Reading the interface of an antibody designed against ribonuclease P protein component 4

The target, ribonuclease P protein component 4 from Candidatus Bathyarchaeota archaeon: MGGKLFKEIATEIIRDLLNRAEKIIKEDKDLSLAKRYAKLALDISTKCRIKLSYVSPHIICKKCETIMIPGKTCTIRIRSKRFKHLVITCLVCGRKIRKPVIY

The starting antibody Fv: VH: QVQLVQSGAEVKKPGASVKVSCKASGYTFTLLLMHWVRQAPGQGLEWIGKIMPLKGDTHFNQKFEDRATLTVDRSTSTVYMELSSLRSEDTAVYYCAKLLPELRLYWGQGTTVTVSS VL: DIQMTQSPSSLSASVGDRVTITCRTSGNEDDDLAWYQQKPGKAPKLLIYNTDSLEDAVPSRFSGSGSGTDYTLTISSLQPEDFATYYCQHLSEEPLTFGGGTKVEIK

A model of the two together, with the target as the first chain:
């Protein structure tokens, strides 16, 4: 009971931080501040054992901790060679993230 | 509106070091990934390495790991490439290239480095 | 490392000719291939990115195609300003590698 309420509060904080980070990047503002918000959201998710994919559509580059915003901090492409998947390329550090496309 | 301006031509003797600067403009562009590439006279293009200006993290082509250094001065939005223990085969035009959306590179004007006895 | 084999290494052509340059890669699973034009004393100029996307202000006579290991740059009707050296380049992984170049000369 108490653990569920604590996770709900943590989830709302994570969403707010990621939405703030997204806004900063979309408005071409301080990328360093956006990274701090994304890192804090990651830290909270880890400590509270919340899987970010369940609470937010945002993707955070694990190498550089930058929130991935298409056209700003990342590029997304669909590839279908062996099987259909997304390739997300971080424009801040160059890391590629490959995710299968789920039917 | 995005500009990459490199420092001027350098003439060096074998065994010396050279430090080439690349100043970037545009807030988002100054923080995004930067590559360094060189081209010897009459030759193709060769990747030296990259720097993540926000954190200063670097990764180099194995060929250059022992001699190349990349650093950033965030207050001036300038990246520096240093190559030590120069040889005549290091004579080349050195380019900085900024990673842009859609996986494109925007190239600086180039810096000629000549290594001669 | 991804190896890039570009052919031909040089060619002679006349204004108005259709020119085809090929780039074969040892692996480029992301199709992140670019084509550059370079004239003497100048930095490389981007023509095509993402295999087949035309860069702004580049004439429509330039086109790119391919996937997997085989990529092509085509100039549909060669113009006097197109005599240059052309390079392919991938952004699929590090180290970044470039093709050896194709020098297009006037016949």
């Amino acid at each position: 009971m108490g653990g569920k309420l604590f996770k709900e509060i943590a989830t709302e904080i994570i969403r707010d931080l990621l939405n703030r980070a997204e806004k900063i990047i979309k408005e071409d503002k301080d990328l360093s501040l956006a990274k701090r918000y994304a890192k804090l959201a990651l830290d909270i998710s880890t400590k509270c054992r919340i899987k970010l994919s369940y609470v937010s559509p945002h993707i955070i580059c694990k190498k550089c901790e930058t929130i991935m915003i298409p056209g700003k901090t990342c590029t997304i492409r669909i590839r279908s060679k062996r099987f259909k998947h997304l390739v997300i390329t971080c424009l801040v550090c160059g890391r590629k993230i490959r995710k299968p496309v789920i039917y | 509106q995005v500009q990459l301006v490199q420092s001027g031509a350098e003439v060096k003797k074998p065994g010396a070091s050279v430090k080439v600067s690349c100043k970037a403009s545009g807030y988002t562009f100054t923080l995004l990934l930067m590559h360094w590439v060189r081209q010897a006279p009459g030759q193709g293009l060769e990747w030296i390495g990259k720097i993540m200006p926000l954190k200063g993290d670097t990764h180099f082509n194995q060929k250059f790991e022992d001699r190349a250094t990349l650093t950033v001065d965030r207050s001036t939005s300038t990246v520096y490439m240093e190559l030590s223990s120069l040889r005549s085969e290091d004579t080349a035009v050195y380019y900085c290239a900024k990673l842009l959306p859609e996986l494109r590179l925007y190239w600086g004007q180039g810096t000629t480095v000549t290594v001669s006895s | 490392d991804i190896q890039m084999t570009q052919s031909p290494s040089s060619l002679s052509a006349s204004v108005g000719d259709r020119v085809t340059i090929t780039c074969r890669t040892s692996g480029n699973e992301d199709d992140d291939l670019a084509w550059y034009q370079q004239k003497p004393g100048k930095a490389p100029k981007l023509l095509i990115y993402n295999t087949d996307s035309l860069e702004d202000a580049v004439p429509s006579r330039f086109s790119g195609s391919g996937s997997g290991t085989d990529y092509t740059l085509t100039i549909s009707s060669l113009q006097p300003e197109d005599f240059a050296t052309y390079y392919c380049q991938h952004l699929s992984e590090e180290p970044l590698t470039f093709g050896g170049g194709t020098k297009v000369e006037i016949k």

The site combines a helical edge (Leu31, Ser32, Lys35), a nonpolar loop (Leu91, Val92, Cys93) and strands rich in basic residues (Arg77, Arg79, Lys96, Arg98). Antibody residues are marked heavy or light and numbered sequentially along each chain; unmarked residues are the target's. All structures and binding effects here are computed, not measured. Each design is compared with the parent sequence, the best one so far.

1. Heavy E102G + light E29D is predicted to bind better and becomes the parent sequence. In CDR-H3, heavy Gly102 keeps the backbone hydrogen bond to Thr75 but drops the one to Arg77. Light residue 29, previously just grazing the target, now bonds through its backbone to Arg79. Either change could be responsible.

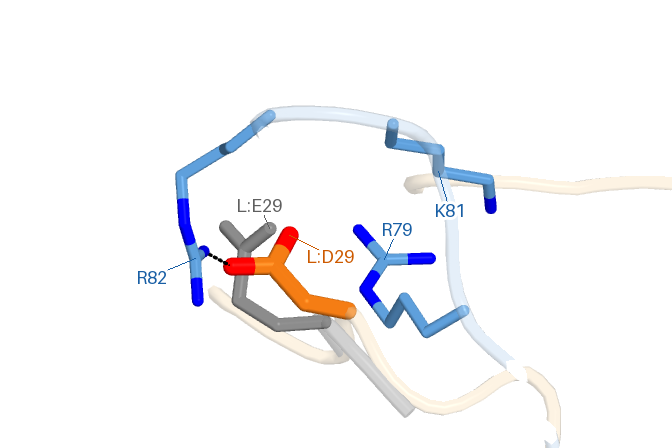
Light E29D near Arg79 and Lys81, with the old side chain gray, the new one orange and target residues blue. In every panel, a dashed line is a polar contact in that particular model; the text counts only contacts that most of the models share.

2. Heavy L33I + heavy L103M leaves predicted affinity about level, so the parent sequence stays. Heavy Ile33 preserves the backbone-to-backbone hydrogen bond with Leu91 and adds packing on Leu91 and Val92. Heavy Met103 trades Thr75 for Arg77. Both positions seem to tolerate similarly sized hydrophobic residues.

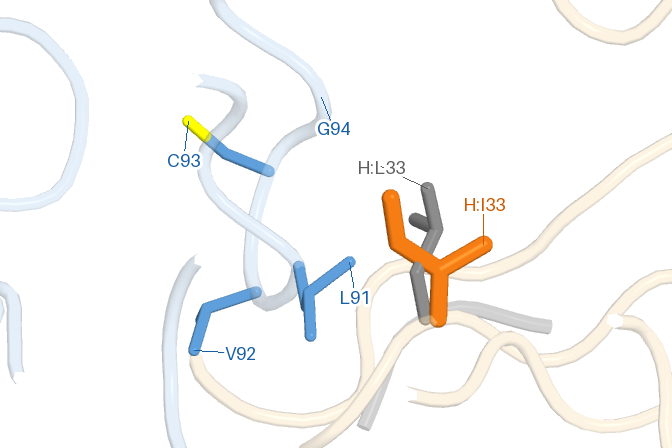
Heavy L33I beside Leu91, Val92 and Cys93.

3. Heavy Y27K + heavy L33Y is predicted to bind far worse and is discarded. No reliable complex emerges, so only the old contacts can guide us. Heavy Tyr27 lay against Lys29 and Asp30, and heavy Leu33 against Cys93, where a tyrosine ring may be too bulky.

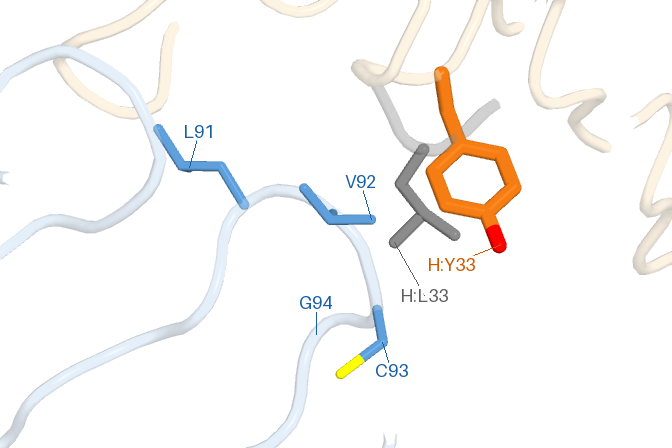
Heavy L33Y near Leu91, Val92 and Cys93.

4. Heavy T28N + heavy M52N is computed to be roughly neutral and is not kept. Heavy residue 28 exchanges a hydrogen bond to Asp28 for simple contact, while heavy residue 52 shifts from Cys93 to Val92. The methionine appears dispensable.

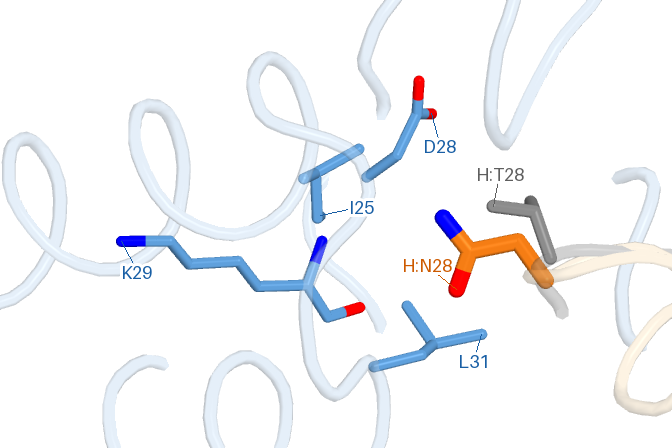
Heavy T28N near Asp28, Lys29 and Leu31.

5. Heavy L32H + light D31S is computed to be strongly unfavorable and is dropped. Its binding geometry is uncertain. Heavy Leu32 rested on Leu91, a greasy partner that may suit polar histidine poorly; light Asp31 only brushed Arg77 and Arg79.

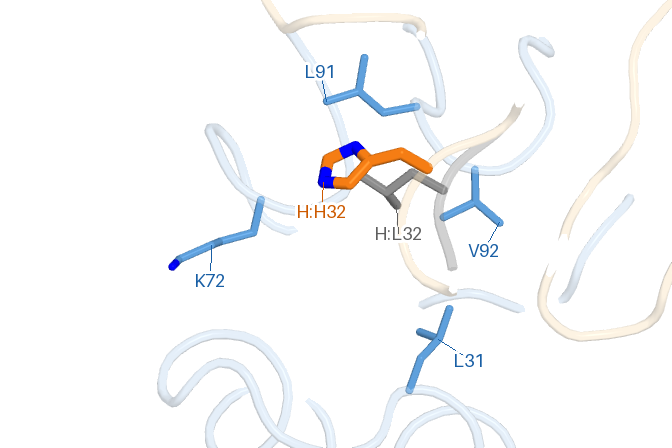
Heavy L32H near Leu31, Leu91 and Val92.

6. With heavy M52Y + heavy L99I, predicted affinity is much lower, and the parent sequence stands. The model cannot place this antibody with confidence. Tyrosine might crowd Cys93, which heavy Met52 touched, or isoleucine's branching might disturb the fit of heavy residue 99 on Leu91.

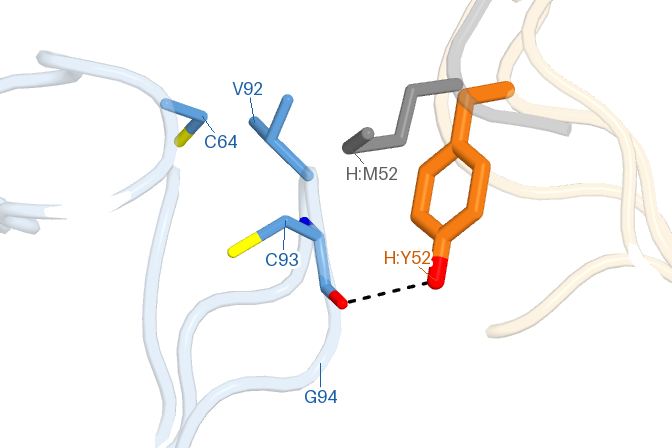
Heavy M52Y near Val92 and Cys93.

7. Heavy Y27P + heavy T28N is predicted to improve binding and is carried forward. Heavy Pro27 gives up the tyrosine's contacts, but heavy Asn28 now hydrogen-bonds to the backbone of Lys29 and Leu31 and packs against Leu31. The same asparagine lacked these bonds in design 4, suggesting that proline reshapes CDR-H1 to position it.

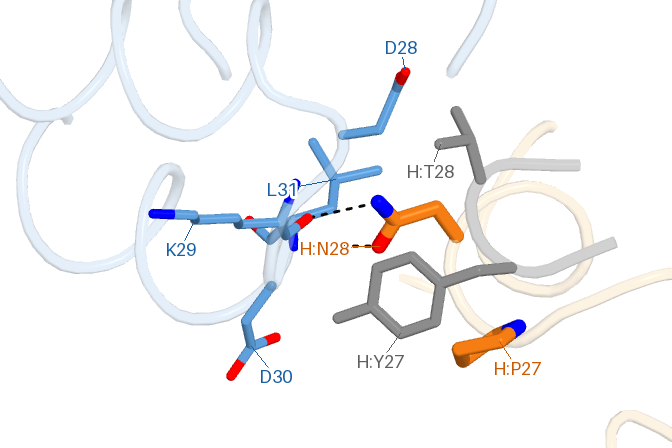
Heavy Y27P + heavy T28N beside Asp28, Lys29, Asp30 and Leu31.

8. Heavy M34N + heavy M52S + light L33F is computed to be favorable, giving a new parent sequence. Heavy Ser52 still touches Cys93, and its small hydroxyl side chain bonds to the backbone of Val92. The other changed residues make no lasting target contact, though light-chain bonds to Arg79 and Lys96 appear. Serine is a plausible contributor, but is not tested alone.

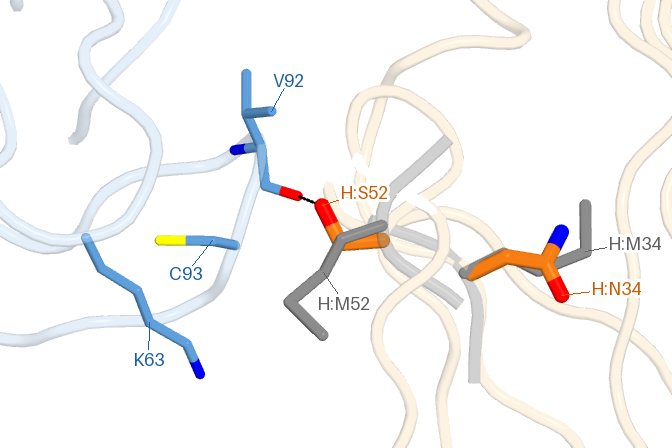
Heavy M52S + heavy M34N, with Lys63, Val92 and Cys93.

9. Heavy L33P + heavy D57N + heavy G102D is predicted to impair binding severely and is set aside. No dependable pose results. Proline has no backbone NH, which could break the pairing of heavy residue 33 with Leu91. Aspartate might also disturb the turn at heavy Gly102, bonded to Thr75; heavy Asp57 hardly reached Lys63.

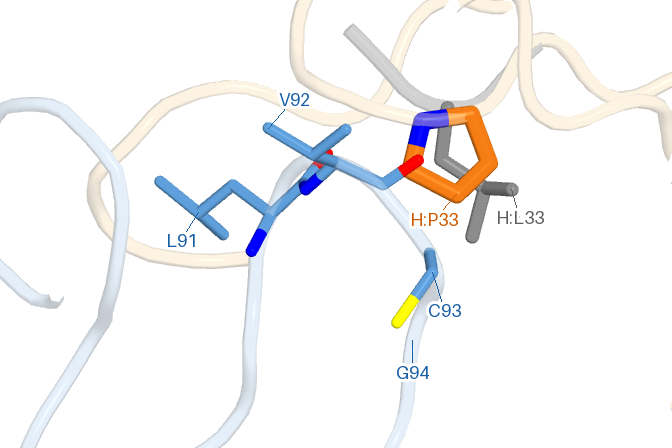
Heavy L33P laid onto the earlier pose, near Leu91, Val92 and Cys93.

10. Heavy N28P + heavy L33G is predicted to bind much worse and goes no further. Heavy Pro28 merely touches Asp28, losing the bonds to Lys29 and Leu31. Heavy Gly33 retains its backbone bond to Leu91 but has no side chain to cover Val92 and Cys93, so that bond alone seems insufficient.

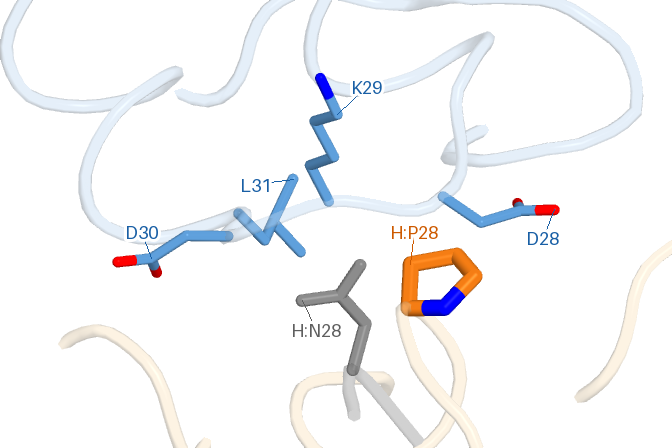
Heavy N28P near Asp28, Lys29 and Leu31.

11. Predicted affinity is far lower for heavy G102Y + light D32K, which is rejected. The complex is too uncertain to read. Light Asp32 formed salt bridges with Arg77, Arg79 and Lys96, so lysine probably turns attraction into repulsion. Heavy Tyr102 may also fit badly beside Thr75.

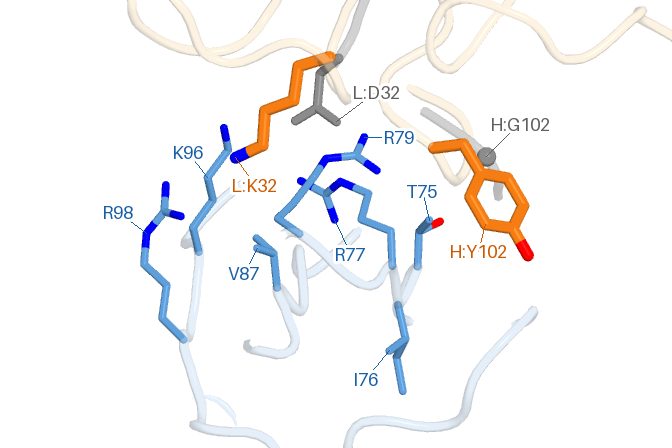
Light D32K + heavy G102Y laid onto the earlier pose, near Thr75, Arg77, Arg79 and Lys96.

12. Heavy N28S + heavy L103Y is computed to be highly unfavorable, leaving the parent sequence in place. Heavy Ser28 contacts Asp28 instead of bonding to Lys29 and Leu31. Heavy Tyr103 keeps Thr75 and Thr89 and also reaches Lys96, a reminder that extra contact need not make a better design.

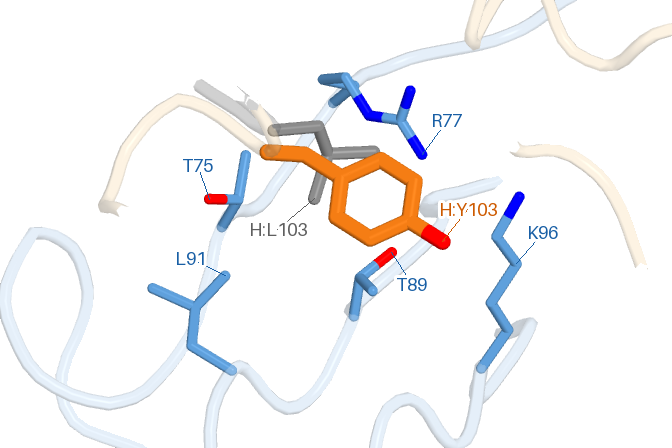
Heavy L103Y near Thr75, Thr89 and Lys96.

13. Heavy L54F + light D31S is predicted to bind worse and is not retained. In CDR-H2, heavy Leu54 spanned Lys35 and Val92, whereas phenylalanine touches only Lys35. Light Ser31 loses the backbone bond to Arg79 and removes negative charge from beside a positive surface.

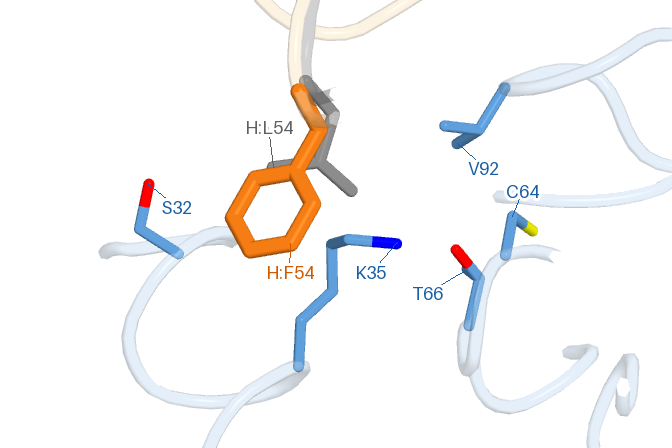
Heavy L54F near Lys35 and Val92.

14. For heavy T30F + light E94D, predicted affinity is higher, and this becomes the parent sequence. Neither position holds a steady target contact before or after, so the contacts do not explain the gain. An indirect effect on loop shape is possible.

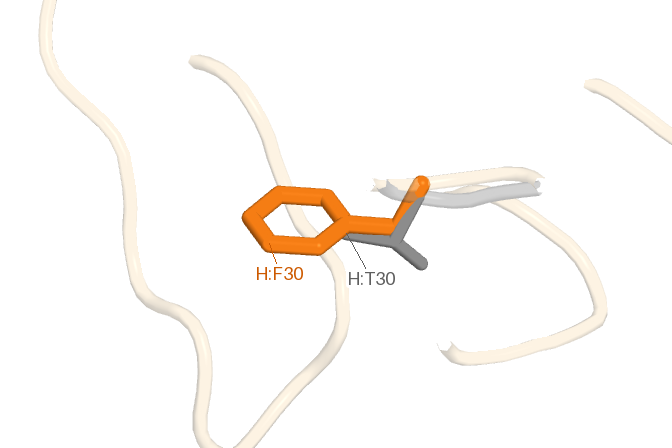
Heavy T30F, with no target residue close enough to draw.

15. Heavy N28S + light L91V is predicted to impair binding greatly and is discarded. Heavy Ser28 bonds to Lys29 but misses Leu31, perhaps because it is shorter than asparagine. Light Val91 gains a backbone bond to Lys96, while light Ser92 loses its own and the Lys96 salt bridge moves from light Asp30 to light Asp31.

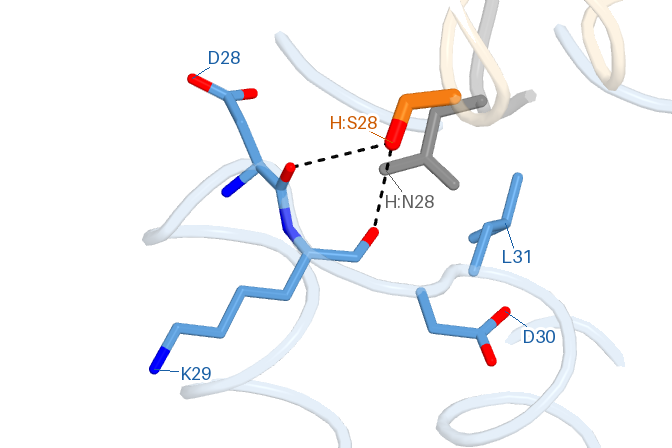
Heavy N28S near Lys29 and Leu31.

16. Heavy L54K + light S92T is computed to be unfavorable and is dropped. Light Thr92 keeps the backbone bond to Lys96. Heavy Lys54 loses Val92, as phenylalanine did, and sets a positive charge against Lys35. Leucine probably bridges this gap better.

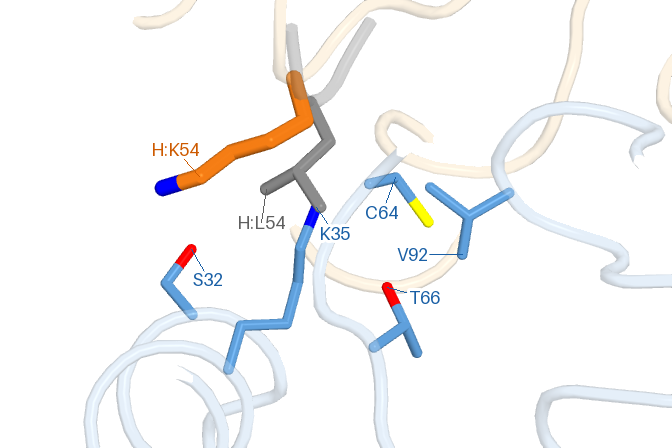
Heavy L54K near Lys35 and Val92.

17. Heavy K50N + heavy L103F + light D32E is predicted to bind far worse and is not adopted. Light Glu32 keeps the charge, yet pairs only with Arg77, losing Arg79 and Lys96, so side-chain length likely matters. Heavy Phe103 adds contact with Arg77, and heavy Asn50 loses a marginal touch on Cys93.

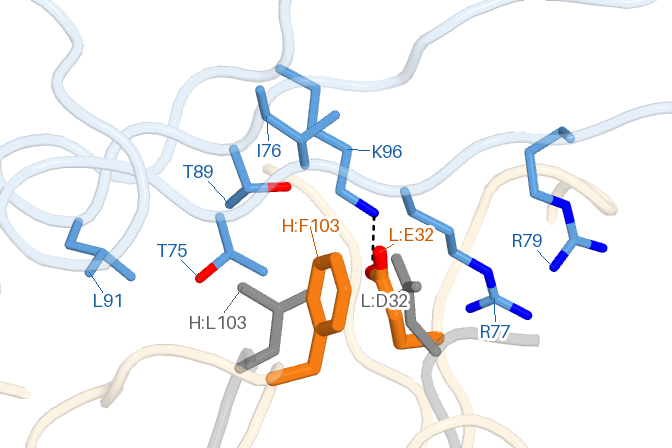
Heavy L103F + light D32E near Thr75, Arg77, Arg79 and Lys96.

18. With heavy L33Y + heavy D57E + light S92W, predicted affinity is much lower, and the parent sequence holds. As in design 3, heavy Tyr33 accompanies an unresolved pose, again suggesting crowding at Cys93. Tryptophan could also disrupt the bond from light residue 92 to Lys96; heavy Asp57 was peripheral.

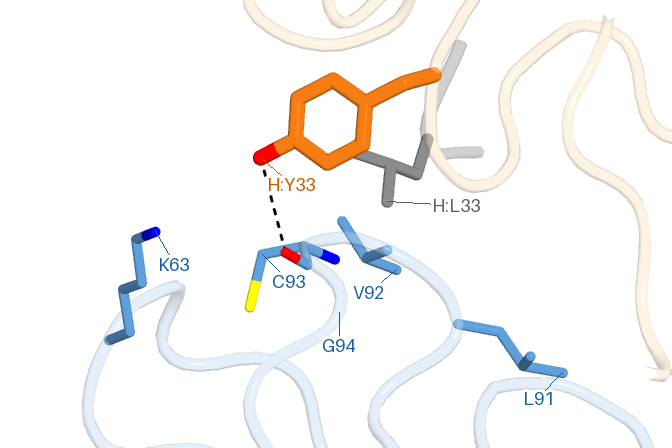
Heavy L33Y near Leu91, Val92 and Cys93.

The best is design 14, which has a confidently modelled interface and is predicted to bind far better than the start. It carries heavy Y27P + T28N + T30F + M34N + M52S + E102G and light E29D + L33F + E94D.

Its sequence: VH: QVQLVQSGAEVKKPGASVKVSCKASGPNFFLLLNHWVRQAPGQGLEWIGKISPLKGDTHFNQKFEDRATLTVDRSTSTVYMELSSLRSEDTAVYYCAKLLPGLRLYWGQGTTVTVSS VL: DIQMTQSPSSLSASVGDRVTITCRTSGNDDDDFAWYQQKPGKAPKLLIYNTDSLEDAVPSRFSGSGSGTDYTLTISSLQPEDFATYYCQHLSEDPLTFGGGTKVEIK

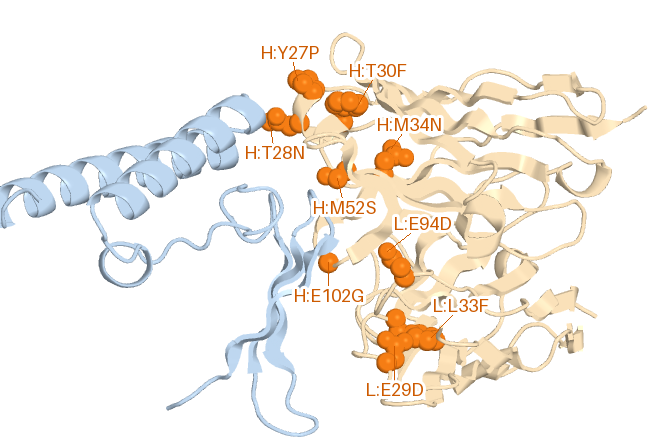
The final complex, with the target pale blue, the antibody pale orange and side chains that differ from the start as orange spheres.

The predictions favor medium-sized aliphatic residues around the target's Leu91–Cys93 loop: leucine at heavy 32, 54 and 99, and leucine or isoleucine at heavy 33, whose backbone pairs with Leu91. They favor heavy Asn28, preceded by proline, and heavy Ser52 for bonding to exposed target backbone, with heavy Gly102 and leucine or methionine at heavy 103 beside the strands. The basic patch calls for CDR-L1 aspartates, especially light Asp30 at Lys96 and Arg98, and light Asp32 among Arg77, Arg79 and Lys96.

Because changes come in groups, the warnings are inferences. The predictions argue against aromatic rings at heavy 33, 52, 54, 102 and 103, proline or glycine at heavy 33, replacing heavy Asn28 or light Asp32, and lysine facing the target's own positive charges.